# Changing a nanobody against an Asteraceae glutathione transferase

Target glutathione transferase: MPNDAYEKAQARFWVKFIAEKCHRAIFKVISSHGEEQAVAEAHEQLQFLENELNVRGNKFFGGDNIGLVDICAGYTVFWAGAAEEAIGTEVVVTKDKFPKIREWCDNCINCQVVKDGLPPRESLVAYYKGWFGKP

Starting nanobody (numbered sequentially, not by an antibody scheme): QVQLVESGGGLVQPGGSLRLSCAASRSILFYKELGWYRQAPGKERESVASHLYNVLPEYADSVKGRFTISRDNAKNTVYLQMNSLKPEDTAVYYCTTEPFFGEERSWGQGTQVTVSS

Here is the predicted structure of the unmutated complex.
Amino acid sequence: MPNDAYEKAQARFWVKFIAEKCHRAIFKVISSHGEEQAVAEAHEQLQFLENELNVRGNKFFGGDNIGLVDICAGYTVFWAGAAEEAIGTEVVVTKDKFPKIREWCDNCINCQVVKDGLPPRESLVAYYKGWFGKP
Amino acid sequence: QVQLVESGGGLVQPGGSLRLSCAASRSILFYKELGWYRQAPGKERESVASHLYNVLPEYADSVKGRFTISRDNAKNTVYLQMNSLKPEDTAVYYCTTEPFFGEERSWGQGTQVTVSS
Repeated sequence: MPNDAYEKAQARFWVKFIAEKCHRAIFKVISSHGEEQAVAEAHEQLQFLENELNVRGNKFFGGDNIGLVDICAGYTVFWAGAAEEAIGTEVVVTKDKFPKIREWCDNCINCQVVKDGLPPRESLVAYYKGWFGKP
Repeated sequence: QVQLVESGGGLVQPGGSLRLSCAASRSILFYKELGWYRQAPGKERESVASHLYNVLPEYADSVKGRFTISRDNAKNTVYLQMNSLKPEDTAVYYCTTEPFFGEERSWGQGTQVTVSS
């Protein structure tokens, strides 16, 4: 009972953190074409998530099964990677700085429930070149 | 700027059904949220149904159990199946998209649904 309520509250917190804090910070990196201050701010937010994943030590956020936190993160990172490729940077979520986030998101996007909603990566890159690219 | 074109509205009696369609000019997989809003006379536009993160359907309390959002990715089309329609469902229904990054939400022109005997 108390552990279930605690884990539900944790899931709500981290979904909100990813969807708002991480997403906003990553968007600033994308829209500024990798400006140093924007990258530093994004790294600060991602470090909180990296630390939490290290403490938990699970394949997925809550254990052996994919959940809402994982789905939110997987989509966010997949889209971020495509957008960064479109602008010619890959500085936000890298294996060098955030190995747990990278491994975790790779695990998430390989789950069928996530894969069914993913566009072809190259198509998404082309879309973002049109939106954020410079001639 | 994806172009969104709604169709399928019309006049229907209470208890009836309608299926709305929204054809998008681009792959609907590109968007964080795809959905339907409606605006009744004298009221603000309100969310009716959505696919969040392309996997999580959500519905307004007033339509749960009666409306179903669905999609055909190959046709870049989003659907709203509306069953057990009530007079209070009378509104202009708008298809909408929200991208992951950057821009404002896109809207279709809307399709009128009128539930009246």

All structures and binding effects described here are computed, and none has been measured.

## K32A+G102P

Binder K32 has no steady target contact, and G102 grazes target F27, W131 and F132. What happens with alanine and proline?

Prediction: The pair is computed to be unfavorable, so the starting design remains the running best. A32 stays out of contact, while P102 rests against target W131. Proline may restrict the CDR3 backbone, though either change could be responsible.

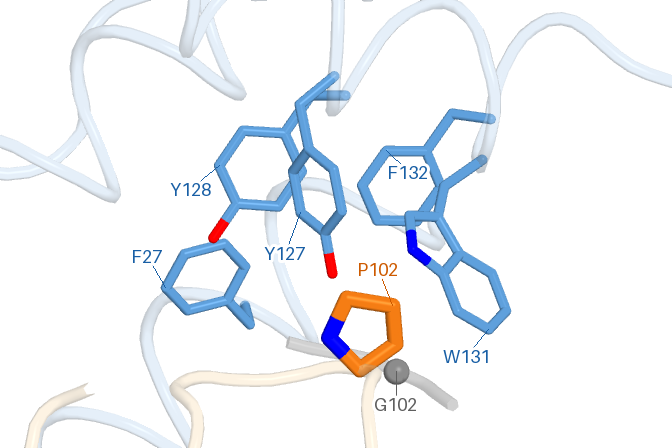
G102P near target F27, W131 and F132, with the old side chain in gray, the new in orange and target residues in blue. Each close-up shows one of several predicted models, with close polar atoms joined by dashes; the text goes by what most predictions agree on, which may be fewer bonds.

## F30Y

Binder F30 lies against target P119, S123, L124 and Y127. Does adding a hydroxyl matter?

Prediction: The change is predicted to be tolerated, without a clear gain, and is not adopted. Y30 keeps target P119, L124 and Y127, suggesting that the two rings do much the same job here.

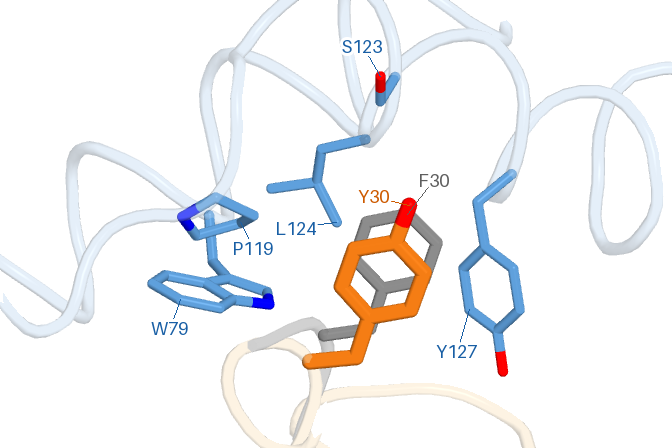
F30Y beside target P119, S123, L124 and Y127.

## F30Y+F101W

Binder F101 fills a pocket lined by target H23, I26, F27, W79, A80, A83, Y128 and F132. How does tryptophan fare there, together with tyrosine at the P119 patch?

Prediction: This candidate is predicted to be advantageous and becomes the running best. W101 retains the pocket contacts, reaches target I30, hydrogen-bonds to H23 and forms a backbone hydrogen bond with Y128. Since F30Y alone is neutral, the larger indole probably supplies the gain by filling the pocket more fully.

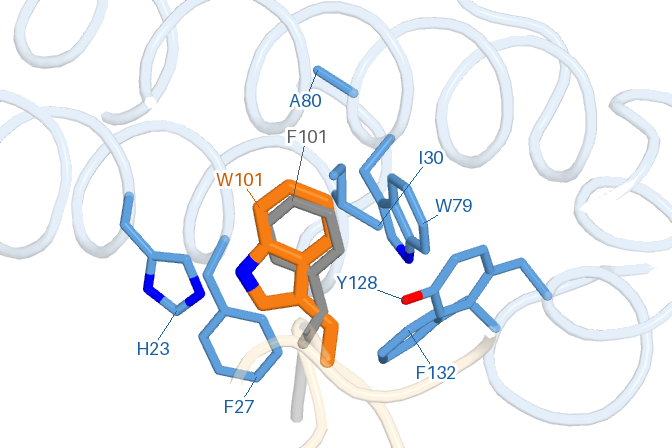
F101W among target H23, F27, I30, W79, Y128 and F132.

## G102S

Binder G102 only brushes target W131 and F132. What does a small polar side chain do?

Prediction: Serine is computed to be unfavorable and is dropped. It hardly reaches target W131, and binder Y53, N54 and V55 lose contacts in CDR2. Together with the proline candidate, this suggests that the loop needs glycine's backbone freedom.

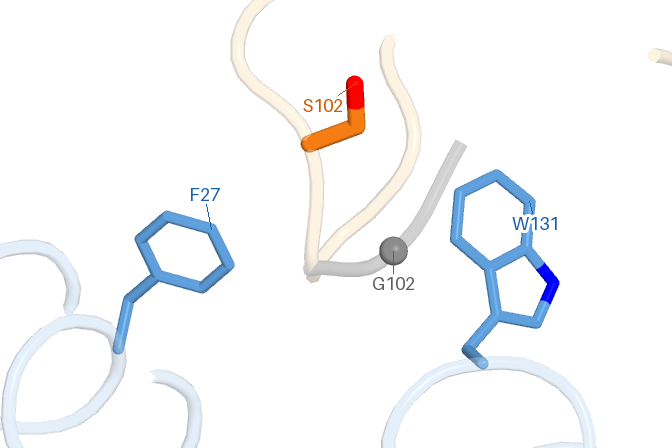
G102S near target F27 and W131, with the old binder laid onto the new pose.

## R26L+Y53I+F100L

Binder R26 skims target Y127, Y53 meets C72 and Y75, and F100 contacts H23, Y75, T76 and W79. How do aliphatic replacements compare?

Prediction: The set is predicted to be highly damaging and is discarded. I53 contacts target A19, C72, Y75 and W79, but L100 keeps only W79, and L26 remains peripheral. Binder positions 100 and 101 both lose hydrogen bonds to target H23. A loosened CDR3 is plausible, but no single change can be blamed.

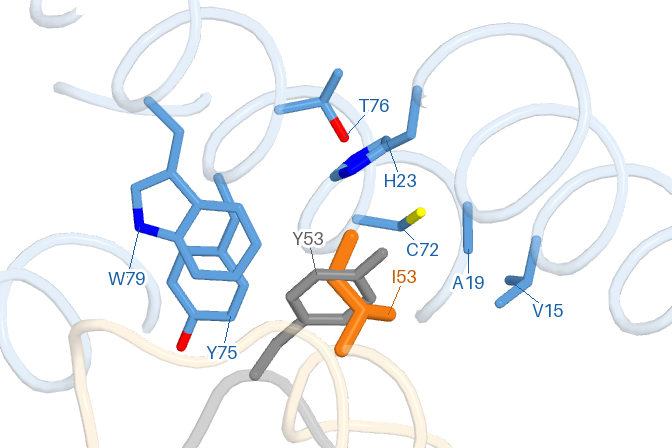
Y53I near target A19, C72, Y75 and W79.

## Y31F+Y53M+E98R

Binder Y31 and E98 lack steady target contacts, while Y53 sits against target C72 and Y75. What follows from removing a hydroxyl, swapping a ring for a flexible chain and reversing a charge?

Prediction: The combination is computed to be favorable, giving a new running best. R98 forms a salt bridge with target E20, M53 spreads across A19, H23, C72, Y75 and W79, and F31 grazes W79. Binder K32 and L52 also engage target A19. Charge pairing and methionine's adaptable shape may both help, though this candidate cannot separate them.

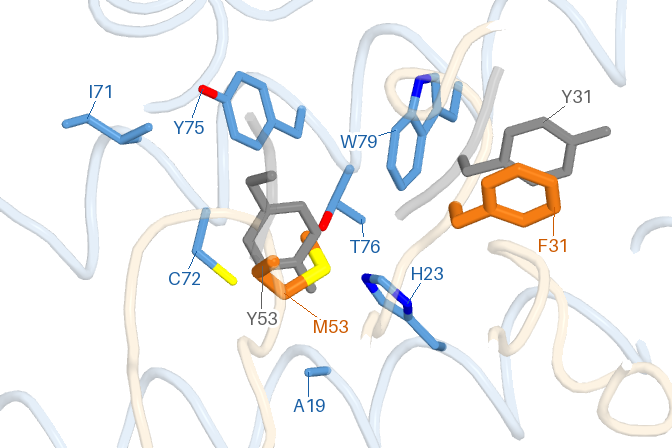
Y53M and Y31F near target A19, H23, C72, Y75 and W79.

## F100T

Binder F100 now touches target H23, T76 and W79. What if its ring gives way to threonine?

Prediction: Threonine is predicted to be advantageous and joins the running best. T100 keeps target W79 and restores the backbone hydrogen bond to H23, while binder K32 reaches target W79 and M53 shifts from Y75 to V15. The compact side chain may let its neighbors settle closer. Simply removing the ring may not suffice, since the earlier leucine candidate fares badly, albeit with other changes.

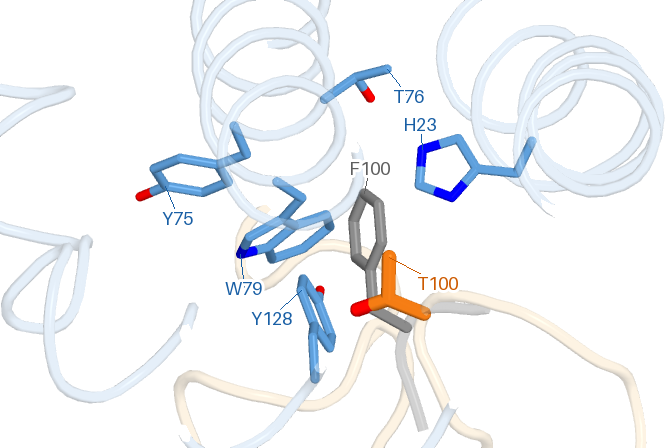
F100T beside target H23, T76 and W79.

## Y30W+F31Y+K32T

Binder Y30 covers target P119, L124 and Y127 and hydrogen-bonds to the S123 backbone, while F31 is marginal. K32 pairs with target E20, bonds to the A19 backbone and touches W79. How does this CDR1 stretch respond to replacement?

Prediction: The outcome is computed to be strongly unfavorable, and the running best stands. W30 keeps only target L124 and Y127, Y31 makes no steady contact, and T32 touches H23. Binder R98 also loses its bridge to target E20. The missing polar links probably contribute, though their separate costs are unknown.

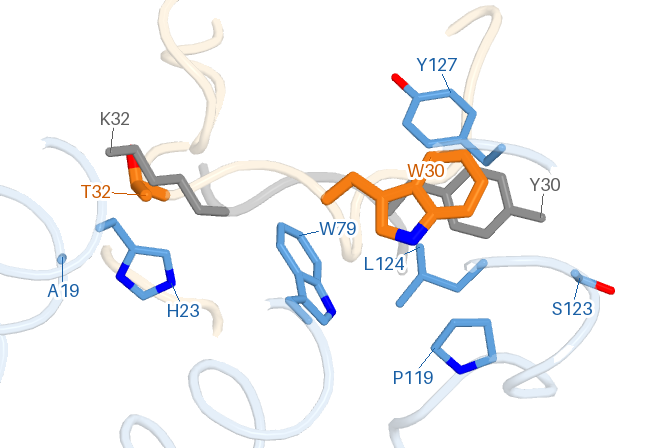
Y30W and K32T near target A19, H23, P119, L124 and Y127.

## M53Y

Binder M53 nestles among target V15, A19, H23, C72 and W79. What happens when the original tyrosine returns?

Prediction: Reverting is predicted to be very damaging, so methionine stays. Y53 loses target V15 but gains Y75 and hydrogen bonds to H23 and T76. The contacts alone do not explain so large a drop; a rigid ring may suit this groove less well than a flexible chain.

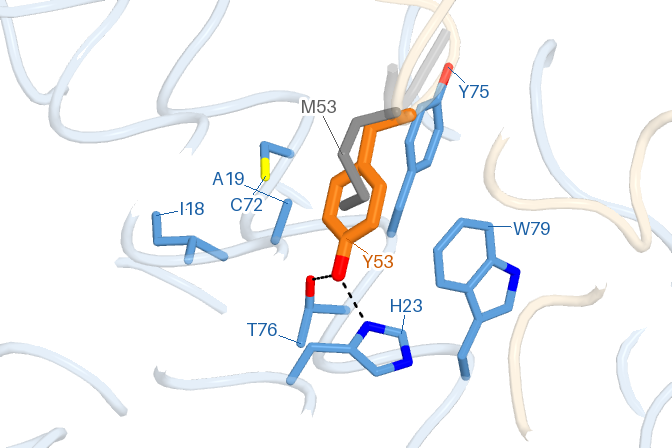
M53Y among target A19, H23, Y75, T76 and W79.

## F31L+P99S+W101Y

Binder F31 brushes target W79 and Y127, P99 leans on W131, and W101 occupies the aromatic pocket. What do leucine, serine and tyrosine make of these positions?

Prediction: This candidate is computed to be strongly unfavorable and is set aside. It yields no reliable binding arrangement, so its contacts cannot be read. Poorer pocket filling or the loss of proline's rigidity are possible causes.

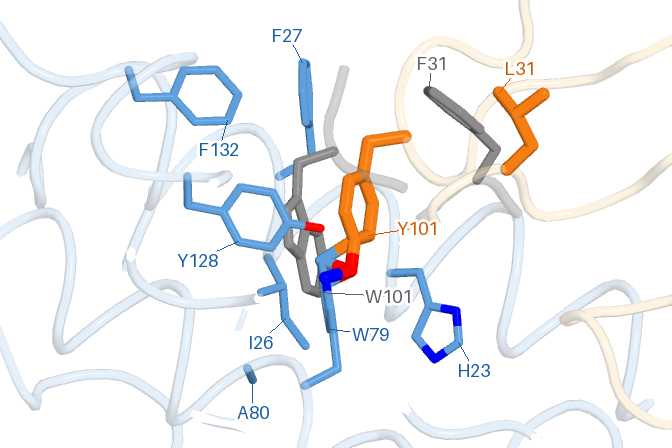
W101Y and F31L with target H23, F27, W79, Y128 and F132.

## L29P+R98V

Binder L29 rests on target G117, L118 and P119, and R98 pairs with E20. How do proline and valine perform?

Prediction: A large loss is predicted, and these damaging changes are not kept. P29 retains target P119 and gains a backbone hydrogen bond with W79, while V98 has no steady partner. Both reduced loop coverage and the missing salt bridge could matter.

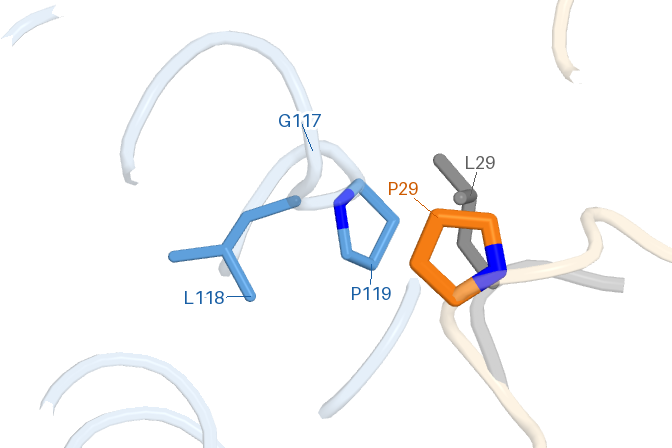
L29P beside target G117, L118 and P119.

## Y30F

The hydroxyl-bearing binder Y30 bonds to the target S123 backbone and contacts P119, L124 and Y127. What does removing the hydroxyl do now?

Prediction: Phenylalanine is computed to be highly unfavorable, so tyrosine remains. F30 covers the same patch without the hydrogen bond. Binder W101 also loses its bond to target Y128, and E103 its salt bridge to R24. Because F30Y is neutral in the starting design, the hydroxyl's value seems to depend on the surrounding changes.

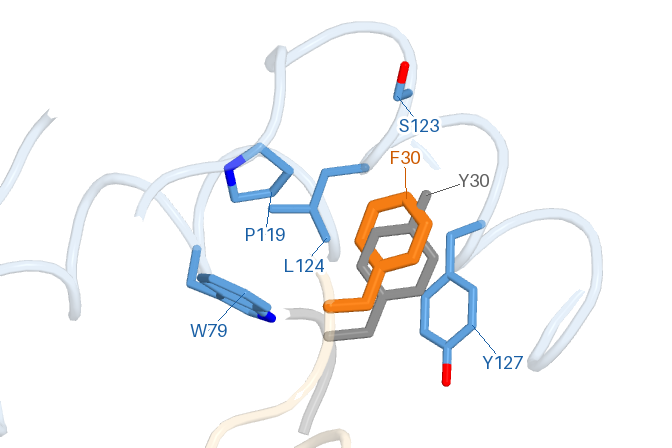
Y30F beside target P119, S123, L124 and Y127.

## F31V+G102R

Binder F31 makes light contact with target W79 and Y127, as G102 does with F27 and W131. What is the effect of valine and arginine here?

Prediction: The pair is predicted to be severely damaging and is rejected. No dependable docking geometry emerges. Arginine may crowd the pocket rim or deprive the loop of glycine's flexibility, but valine could also contribute.

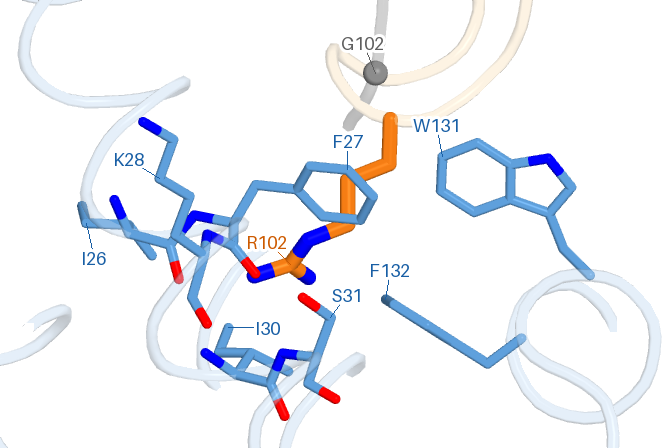
G102R near target F27, W131 and F132, with the variant laid onto the earlier design's pose.

## R26L+L29I+L56W

Binder R26 contacts target Y127, L29 spans G117 to P119, and L56 lies along R12, V15 and K16. How do these hydrophobic replacements fare?

Prediction: Together they are computed to be very unfavorable, leaving the running best unchanged. L26 holds target Y127, I29 keeps only P119, and W56 trades K16 for A11 and L68. Binder M53 loses target V15. Altered branching at 29 or extra bulk at 56 may disturb the fit.

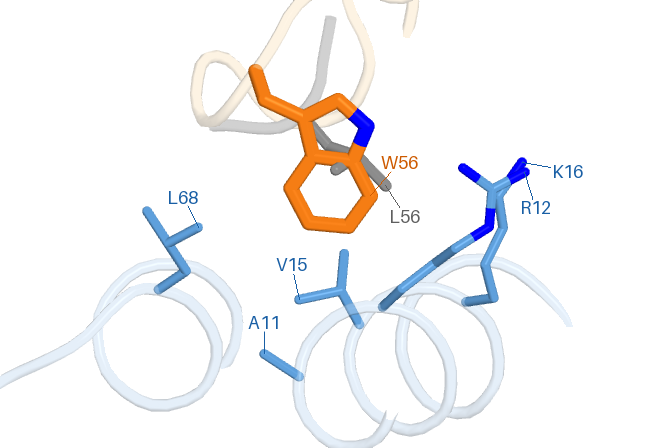
L56W among target A11, R12, V15, K16 and L68.

## L29F+V55I

Binder L29 covers the target G117 to P119 loop, and V55 meets V15, L68 and I71. What do larger side chains bring?

Prediction: These changes are predicted to be strongly damaging and are not carried forward. F29 loses target G117, while I55 keeps I71 but exchanges V15 and L68 for Y75. Either enlargement may displace its loop, as binder R26, K32 and M53 also shed contacts.

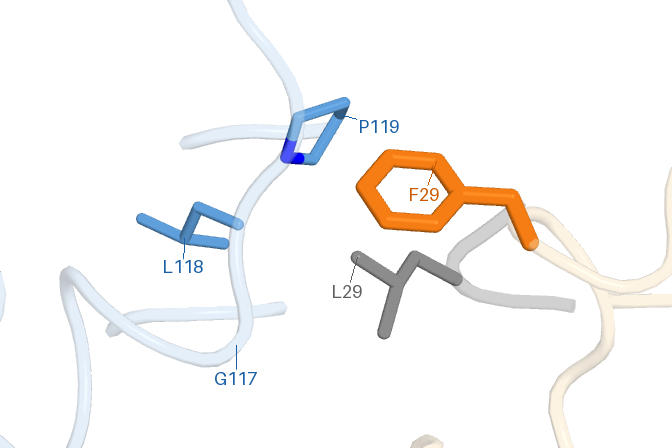
L29F beside target G117, L118 and P119.

## What the predictions favor

The overall best carries F30Y+Y31F+Y53M+E98R+F100T+F101W. It is predicted to bind far better than the start, with a confidently modelled interface.

Final sequence: QVQLVESGGGLVQPGGSLRLSCAASRSILYFKELGWYRQAPGKERESVASHLMNVLPEYADSVKGRFTISRDNAKNTVYLQMNSLKPEDTAVYYCTTRPTWGEERSWGQGTQVTVSS

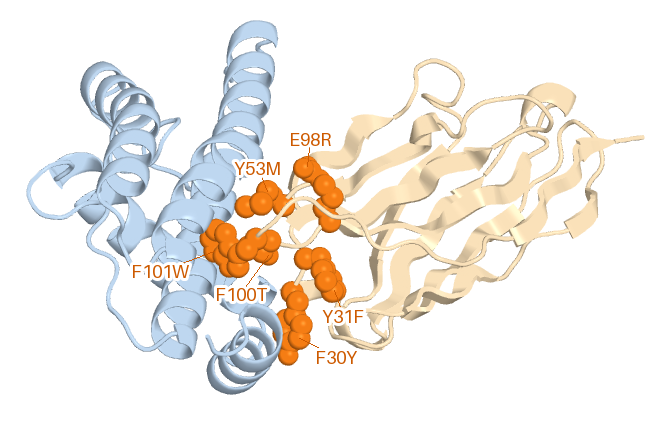
The final complex, with the target in pale blue, the binder in pale orange and side chains differing from the start as orange spheres.

In CDR3, the predictions favor tryptophan at binder position 101, filling the pocket around target F27, W79 and Y128. Beside it, they favor compact threonine at 100, bonded through its backbone to target H23, and glycine at 102.

In CDR1, binder Y30 offers a ring for target P119, L124 and Y127, plus a hydrogen bond to S123, while L29 covers the adjacent loop. In CDR2, flexible M53 and modestly sized V55 and L56 suit the surface around target V15. Charges complete the modelled interface: binder K32 and R98 pair with target E20, E58 with R12 and K16, and E103 with R24.

The predictions argue against replacing binder G102, or restoring tyrosine at 53 or phenylalanine at 30 in this design. They also caution against altering L29, enlarging 55 or 56, or removing the positive charges near target E20, although that evidence comes only from combined changes.